Side-chain replacements in a minibinder against a Solanum Ty3 capsid-like protein

The target was the Ty3 transposon capsid-like protein domain-containing protein from Solanum.

Target sequence: MLSQAVTNQVGQQRGARQEEADTSRIREFLRMNPPSFSGSSTTEDPKNFIEELKMVFNVMHVTDIVRVELAAYQLKNVARTWFDQWKGSRVEDAPPTSWACFEEAFLGRFFPR

Starting sequence of the 68-residue minibinder: SLEGMTPDELEARLYRLEKRVMELEREYARYKEAGDEERARRAFKEMIKTAKEAIKALKEFLRKLRNQ

Predicted starting complex, target first:
């Protein structure tokens, strides 16, 4: 049974919801129940967290600034504290970090060699 | 202020700001290719300002959805 059809009907009721100009991208991301990452659980896989997010972001047509902030929204506990410190170590007027820069820093912290 | 905007208004604002960031990225690339360092610098500064506004809108949107 595809009970989710009712949810799609609600999401398609407005003209501004057209695919190329669609503003519902963030709600679609949240609806997919993207992974969270705390950094304090031994059962968490930081590389899998990154790869699952990348798969979602590759089809969403969102900018790197949105990708990084959405990933940060999924961070909790130790990982959230790390992100706030890492982001705060940048100069006040630096551009928001790229996804590649975030991914490298995140894996360096949580998936060290 | 962003606090007075509905989630729908915040989503629309985020979309507009993202499109503007993309336009500014293209302007920056064009000015760099042309060697016009002054216009490139101005496009870059405007891009950063716009990106910060987009981040603020996204954060407020997520906050309002969480509190619903």
């Amino acid at each position: 049974m595809l009970s989710q059809a009712v949810t799609n009907q609600v999401g398609q009721q407005r003209g501004a919801r057209q695919e190329e100009a669609d503003t519902s991208r963030i709600r679609e991301f949240l609806r997919m129940n993207p992974p969270s990452f705390s950094g304090s659980s031994t059962t968490e896989d930081p590389k899998n967290f990154i790869e699952e997010l990348k798969m979602v972001f590759n089809v969403m047509h969102v900018t790197d600034i949105v990708r990084v902030e959405l990933a940060a929204y999924q961070l909790k506990n130790v990982a959230r504290t790390w992100f706030d410190q890492w982001k705060g170590s940048r100069v006040e007027d630096a551009p928001p970090t790229s996804w590649a820069c975030f991914e490298e820093a995140f894996l360096g912290r949580f998936f060290p060699r | 202020s962003l606090e007075g905007m509905t989630p729908d208004e915040l989503e629309a604002r985020l979309y507009r700001l993202e499109k503007r960031v993309m336009e500014l990225e293209r302007e920056y690339a064009r000015y760099k290719e042309a060697g016009d360092e002054e216009r490139a610098r101005r496009a870059f500064k405007e891009m950063i300002k716009t990106a910060k506004e987009a981040i603020k809108a996204l954060k407020e949107f997520l906050r309002k959805l969480r509190n619903q």

All structures and outcomes reported here were predicted rather than measured, and real binding may differ.

The starting design served as the initial template for Glu18→Met/Ile48→Leu/Leu62→Phe. Binder Glu18 had formed a salt bridge with target Arg25, hydrogen-bonded to Thr63 and touched Val66. Binder Ile48 had rested on target Pro95, and binder Leu62 on target Leu30 and Tyr73. The variant was disfavored by the calculation and could not be placed reliably on the target. Loss of the glutamate's polar bonds was a plausible cause, although the replacements were not separated.

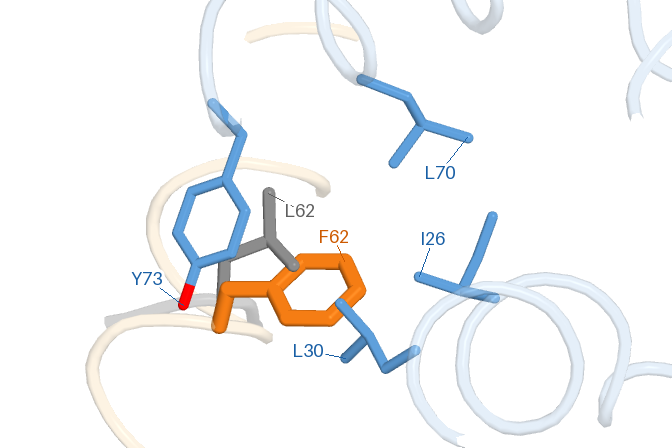
Binder Leu62→Phe overlaid on the template's pose, with the old side chain gray, the new one orange and target Ile26, Leu30, Leu70 and Tyr73 blue. Only one of the repeated predictions is pictured each time, with dashes for its possible hydrogen bonds; only those that persist from model to model count as bonds in the text.

Pro7→Tyr altered a residue in the binder's first helix that only grazed target Arg27. Predicted binding was weaker, and no dependable bound arrangement emerged. The proline's marginal contact did not explain this result.

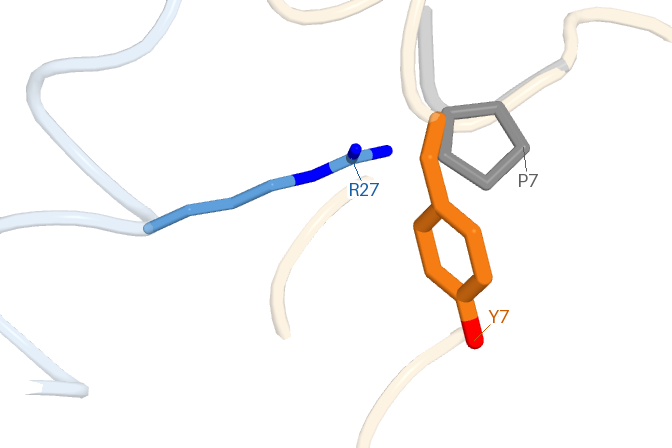
Binder Pro7→Tyr beside target Arg27.

Leu14→Gln put a polar amide in place of a binder leucine that lay against target Ile26. The replacement was predicted to be neutral, and the template was retained. Gln14 hydrogen-bonded to target Arg25 and binder Lys19 gained a salt bridge with target Glu19, while packing elsewhere was both gained and lost. The new polar bonds may have offset the missing hydrophobic contact.

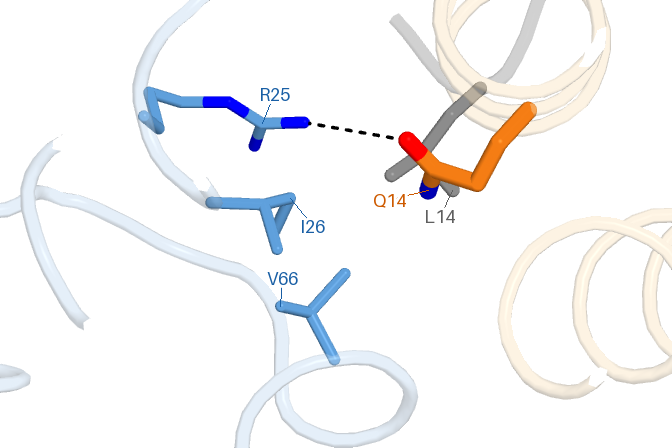
Binder Leu14→Gln with target Arg25, Ile26 and Val66.

Glu11→Leu/Glu18→Asn/Ile48→Met changed the binder glutamates paired with target Arg27 and Arg25, respectively, and the isoleucine on target Pro95. This variant scored below the template. Its position on the target was uncertain, but neither leucine nor asparagine can form a salt bridge, so lost charge pairing with the arginines offered a likely explanation.

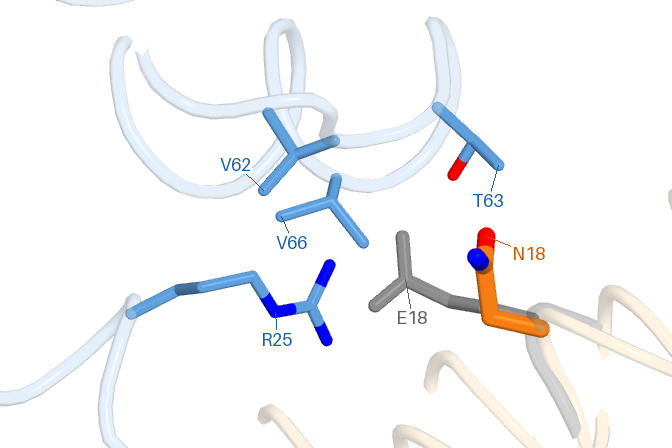
Binder Glu18→Asn superimposed on the template's pose, near target Arg25, Val62, Thr63 and Val66.

Tyr15→Arg exchanged a binder ring that leaned on target Thr23 for a flexible, positively charged side chain. The change was expected to hurt, and it left the binding mode unresolved. An added positive charge may have been poorly suited to the neighborhood of target Arg25, or the ring's own packing may have mattered.

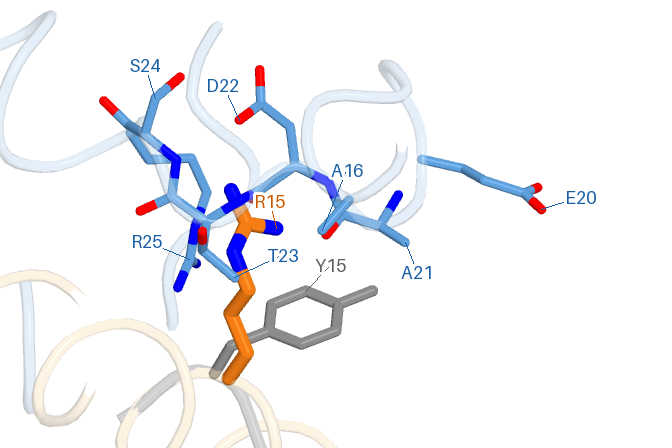
Binder Tyr15→Arg overlaid on the template's pose, with target residues including Asp22, Thr23 and Arg25.

In Glu11→Leu/Tyr15→Ser/Glu18→Tyr, all the replacements lay along one face of the binder's first helix, where the original residues had engaged target Thr23, Arg25, Arg27, Thr63 and Val66. The calculation disfavored the combination and gave no well-defined complex. Removing the acidic groups probably deprived this helix of its attachment to the target arginines, though the serine could also have contributed.

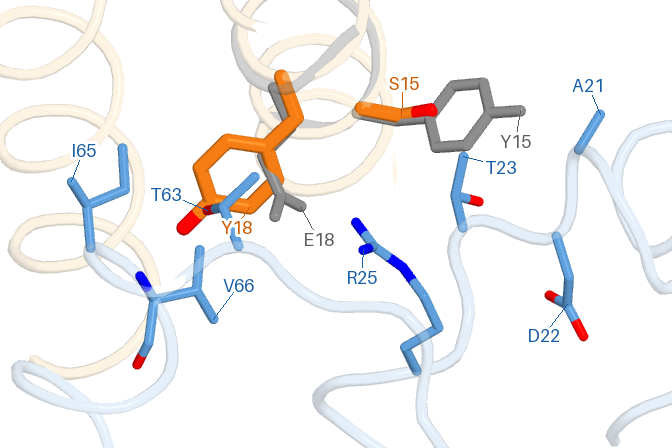
Binder Glu18→Tyr and Tyr15→Ser placed on the template's pose, with target residues including Thr23, Arg25, Thr63 and Val66.

Phe44→Trp/Ile48→Trp/Leu58→Phe enlarged hydrophobic side chains on the binder's second helix. Phe44 and Ile48 had both touched target Pro95, while Leu58 had sat among target Ile26, Val66, Glu69 and Leu70. The variant was predicted to be deleterious. Its contacts could not be assigned with confidence, but the larger rings may have kept the helix from seating against the target.

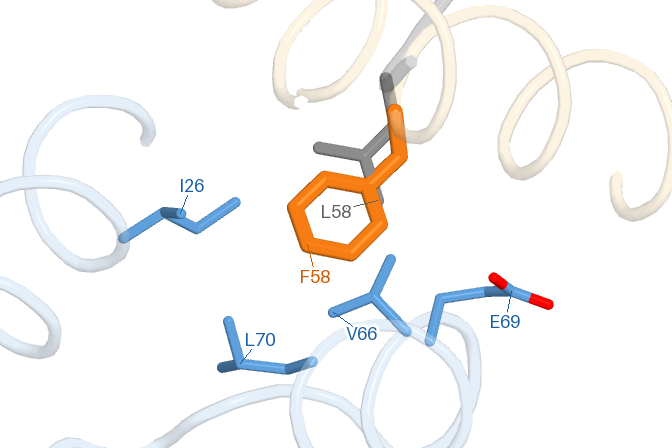
Binder Leu58→Phe among target Ile26, Val66, Glu69 and Leu70.

Phe61→Leu reduced the size of a second-helix binder residue that contacted target Ile26 and Arg27. Predicted binding was much stronger, and the variant became the template. Leu61 kept the contact with Ile26 but not with Arg27. Binder Glu11 gave up its salt bridge to target Arg27 and met Ile26, binder Val21 reached target Ile65, and binder Lys52 paired with target Glu92. Because this lone replacement changed contacts far along the interface, the rigid ring had probably hindered the fit of the whole binder, whereas leucine supplied a hydrophobic surface in less space.

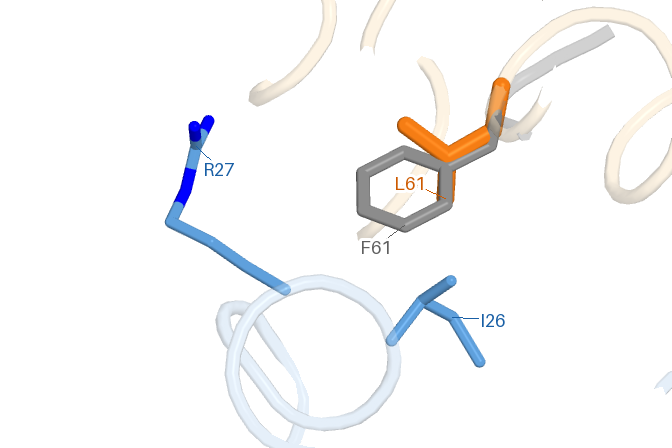
Binder Phe61→Leu next to target Ile26 and Arg27.

Ile48→Val/Ile55→Glu/Lys59→Arg was made on this new template. Binder Ile48 had touched target Pro95 and Pro96, binder Ile55 had lain on target Ile65 and Glu69, and binder Lys59 had been near the like charge of target Lys87. The variant was favored by the calculation and was carried forward. Salt bridges now joined binder Glu55 to target Lys87 and binder Arg59 to target Glu69, although each new residue also lay near a like charge. Val48 made little contact, and binder Met47 settled on target Pro96. A complementary pair of charges plausibly accounted for the gain, but the smaller valine may have shared in it.

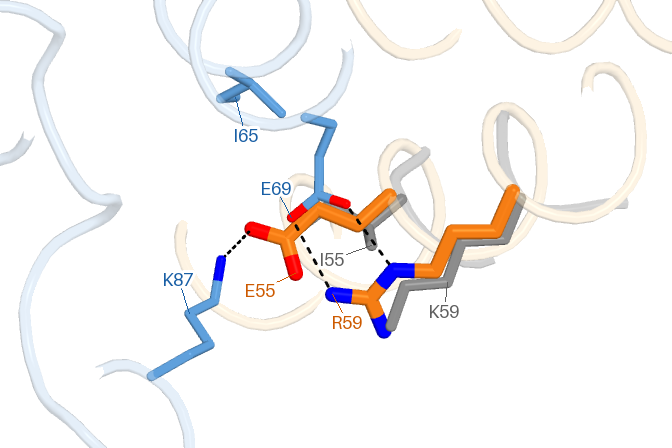
Binder Ile55→Glu and Lys59→Arg facing target Ile65, Glu69 and Lys87.

Glu11→Asp/Glu55→Leu/Arg59→Tyr removed that charged pair from the binder and shortened Glu11, which in this template touched target Thr23 and Ser24 and bonded to both the backbone and side chain of Arg25. The result scored far below the template. Asp11 kept only the salt bridge to target Arg25, Leu55 lay against target Ile65 and Glu69, and Tyr59 hydrogen-bonded to the same glutamate. Packing on target Ile65, Val66 and Leu70 was lost at other positions. The missing second-helix salt bridges and aspartate's shorter reach could both have been responsible.

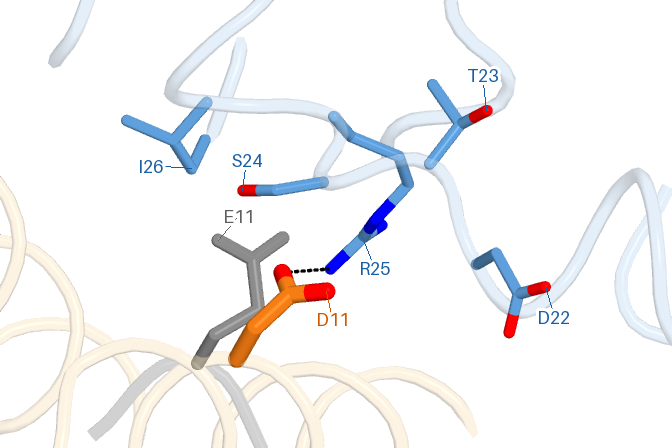
Binder Glu11→Asp alongside the target segment from Asp22 to Ile26.

Val21→Leu/Lys52→Arg/Ala54→Met introduced larger side chains where binder Val21 had rested on target Ile65, and where binder Lys52 and Ala54 had only brushed target Glu92 and Ile65, respectively. Together the replacements were expected to hurt. Arg52 hydrogen-bonded to the backbone of target Glu92 and Met54 packed against target Ile65, but Leu21 scarcely reached that isoleucine, and binder Met47 left target Pro96. Methionine may have competed for space around Ile65, though the contacts gave no clear answer.

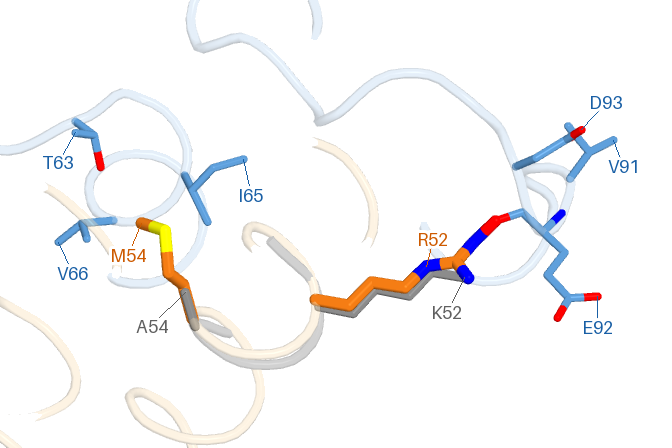
Binder Lys52→Arg and Ala54→Met with target residues including Ile65, Val66, Glu92 and Asp93.

Leu14→Ile/Leu58→Val/Arg66→Ala involved two binder leucines that both touched target Ile26 and Val66, with Leu58 also reaching target Glu69 and Leu70. Binder Arg66 had made only glancing contact with target Tyr73. This variant scored above the template and replaced it. Ile14 and Val58 stayed on target Ile26 but no longer met Val66, and Val58 kept target Glu69 while releasing Leu70. Ala66 remained peripheral. Binder Glu11 regained its salt bridge to target Arg27, and binder Arg59 now packed against target Glu69. More compact side chains may have let the charged groups approach more closely, although no single replacement could be credited.

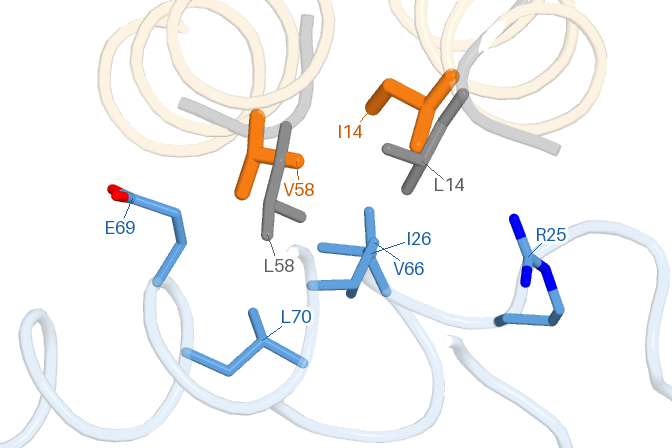
Binder Leu58→Val and Leu14→Ile near target Arg25, Ile26, Val66, Glu69 and Leu70.

Pro7→Ile/Val21→Phe/Ala66→His changed the binder valine on target Ile65, along with a proline and an alanine that lightly touched target Arg27 and Tyr73, respectively. Predicted binding was about the same, so the template stood. Ile7 lay against target Arg27, Phe21 spanned target Ile65 and Pro96, and His66 added little. Binder Phe44 took over from Met47 at target Pro96, while binder Glu11 and Val58 lost their packing on target Ile26. The gains and losses apparently cancelled.

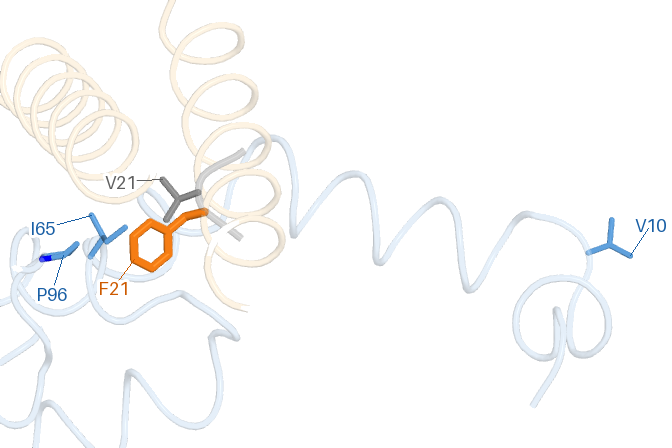
Binder Val21→Phe with target Val10, Ile65 and Pro96.

Glu18→Trp/Met22→Gln/Glu25→Leu replaced the binder glutamate bonded to target Arg25 and Thr63, plus two binder residues without persistent target contacts. The calculation strongly disfavored this variant, and no trustworthy orientation was found. Tryptophan cannot reproduce a carboxylate's charge pairing or accept its hydrogen bonds, which made position 18 the likeliest source of the decline.

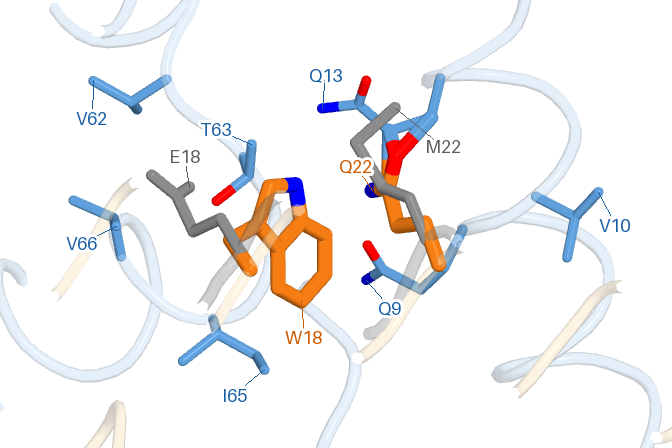
Binder Glu18→Trp and Met22→Gln with target residues including Val62, Thr63, Ile65 and Val66.

Leu65→Glu placed an acid near the end of the binder's second helix, where leucine had covered target Arg27 and Leu30. The replacement was predicted to be highly deleterious, with the binder no longer convincingly positioned. Although glutamate can pair with arginine, this site seemed to need a nonpolar partner for target Leu30 and the hydrocarbon portion of Arg27.

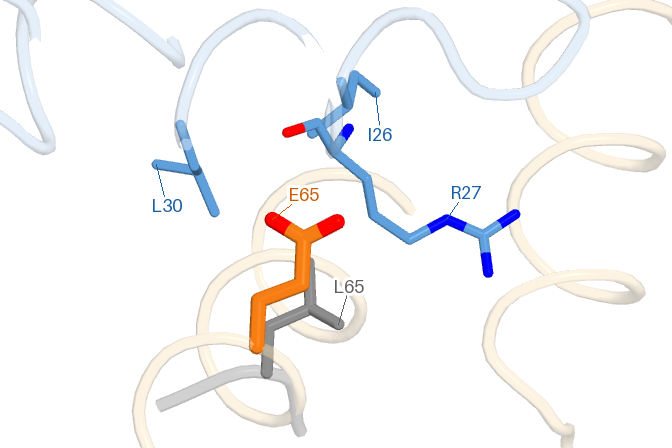
Binder Leu65→Glu superimposed on the template's pose, beside target Ile26, Arg27 and Leu30.

In Glu11→Leu/Tyr15→Ser/Met22→Arg, the most connected of the original binder residues was Glu11, which hydrogen-bonded to the backbone of target Ile26 and Arg27 and formed a salt bridge with the latter. Binder Tyr15 only skimmed target Gln18 and Arg25, and binder Met22 had no lasting partner. Predicted binding was much weaker. The binder shifted, bringing Leu11 against target Glu19, Asp22 and Thr23, while Ser15 and Arg22 made little or no contact. Despite some new contacts on the second helix, binder Asp8 and Glu18 lost their salt bridges and binder Ile14 left target Ile26. This suggested that Glu11 had helped hold the first helix in register.

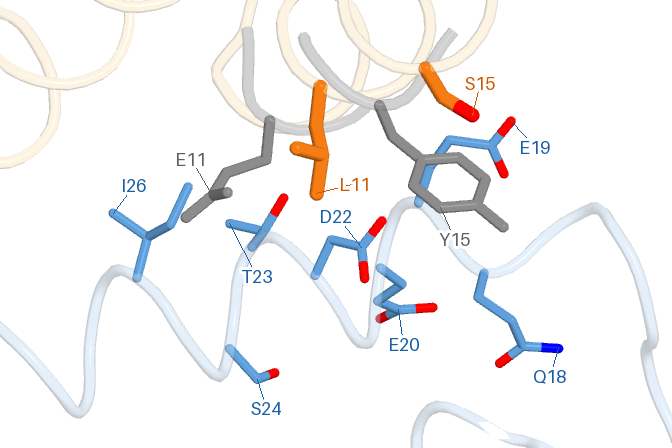
Binder Glu11→Leu and Tyr15→Ser with target residues including Glu19, Asp22, Thr23 and Ile26.

Pro7→Ile/Ala43→Val/Ala66→His concerned the margins of the interface. Binder Pro7 and Ala66 had just reached target Arg27 and Tyr73, respectively, and binder Ala43 had no consistent contact. The variant scored about level with the template and was not adopted. Ile7 again packed against target Arg27, while the other new residues stayed largely unengaged and binder Val58 lost contact with target Ile26. Extra packing at the edge apparently offered no net benefit.

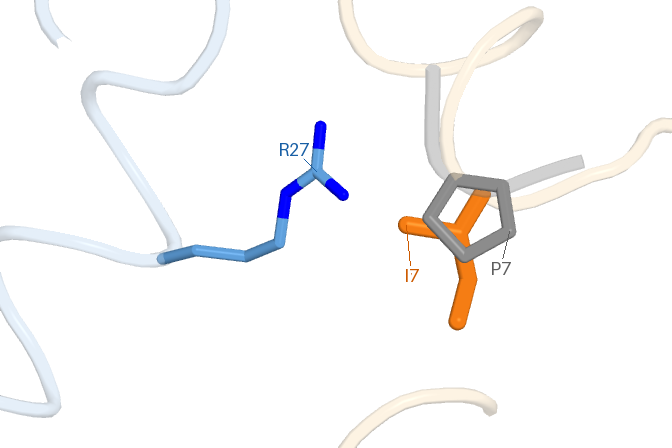
Binder Pro7→Ile next to target Arg27.

Val21→Phe was also examined alone, at the binder position resting on target Ile65. It was predicted to be neutral, leaving the template unchanged. The ring kept Ile65 and extended to target Pro96, but binder Met47 lost its contact with that proline, so one hydrophobic contact seemed simply to substitute for another.

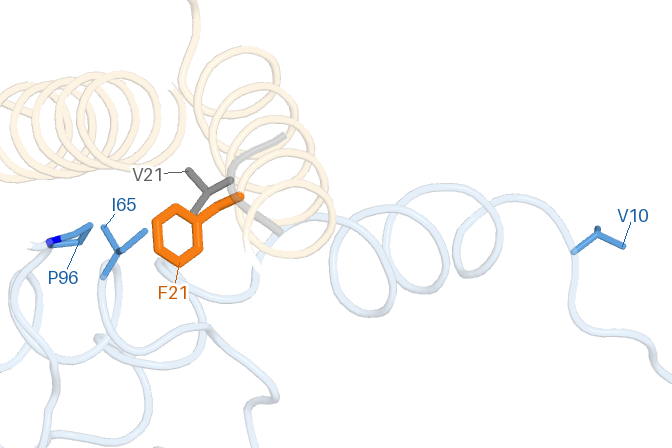
Binder Val21→Phe as a lone replacement, near target Val10, Ile65 and Pro96.

The best design overall carried Leu14→Ile/Ile48→Val/Ile55→Glu/Leu58→Val/Lys59→Arg/Phe61→Leu/Arg66→Ala. It scored far above the starting design, and its interface was predicted with confidence.

Final sequence: SLEGMTPDELEARIYRLEKRVMELEREYARYKEAGDEERARRAFKEMVKTAKEAEKAVRELLRKLANQ

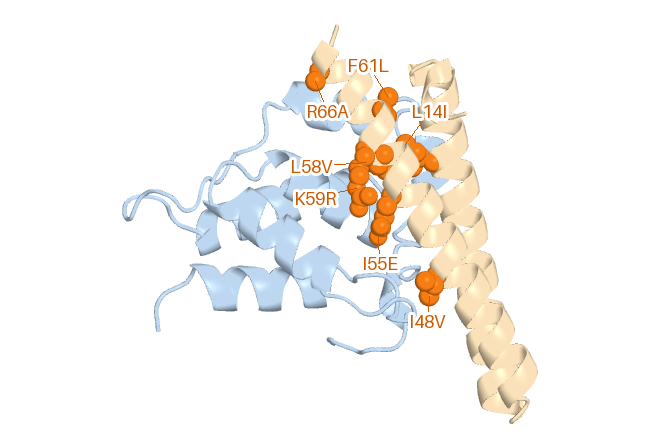
The whole final complex, with the target pale blue, the binder pale orange and side chains that differ from the start shown as orange spheres.

Against this target, the predictions favored an acidic face on the binder's first helix, with Asp8 and Glu11 paired with target Arg27, and binder Glu18 bonded to target Arg25 and Thr63. They also favored modest aliphatic side chains around target Ile26, supplied by binder Ile14, Val58 and Leu61, with the clearest evidence for leucine over phenylalanine at position 61. Binder Leu62 and Leu65 extended this nonpolar surface over target Leu30, while binder Val21, Phe44, Met47 and Ala51 covered target Ile65, Pro95 and Pro96. Opposite target Lys87 and Glu69, the preferred designs had glutamate at binder position 55 and arginine at 59.

The predictions argued against an acid at binder position 65, arginine at 15 and tyrosine at 7, each tested alone. Combined replacements further suggested keeping binder Glu11 and Glu18 and avoiding larger aromatic residues along the second helix. Added hydrophobic contact from binder Ile7 or Phe21 brought no expected advantage. Overall, the calculation favored matched charges around a compact aliphatic center over additional bulk.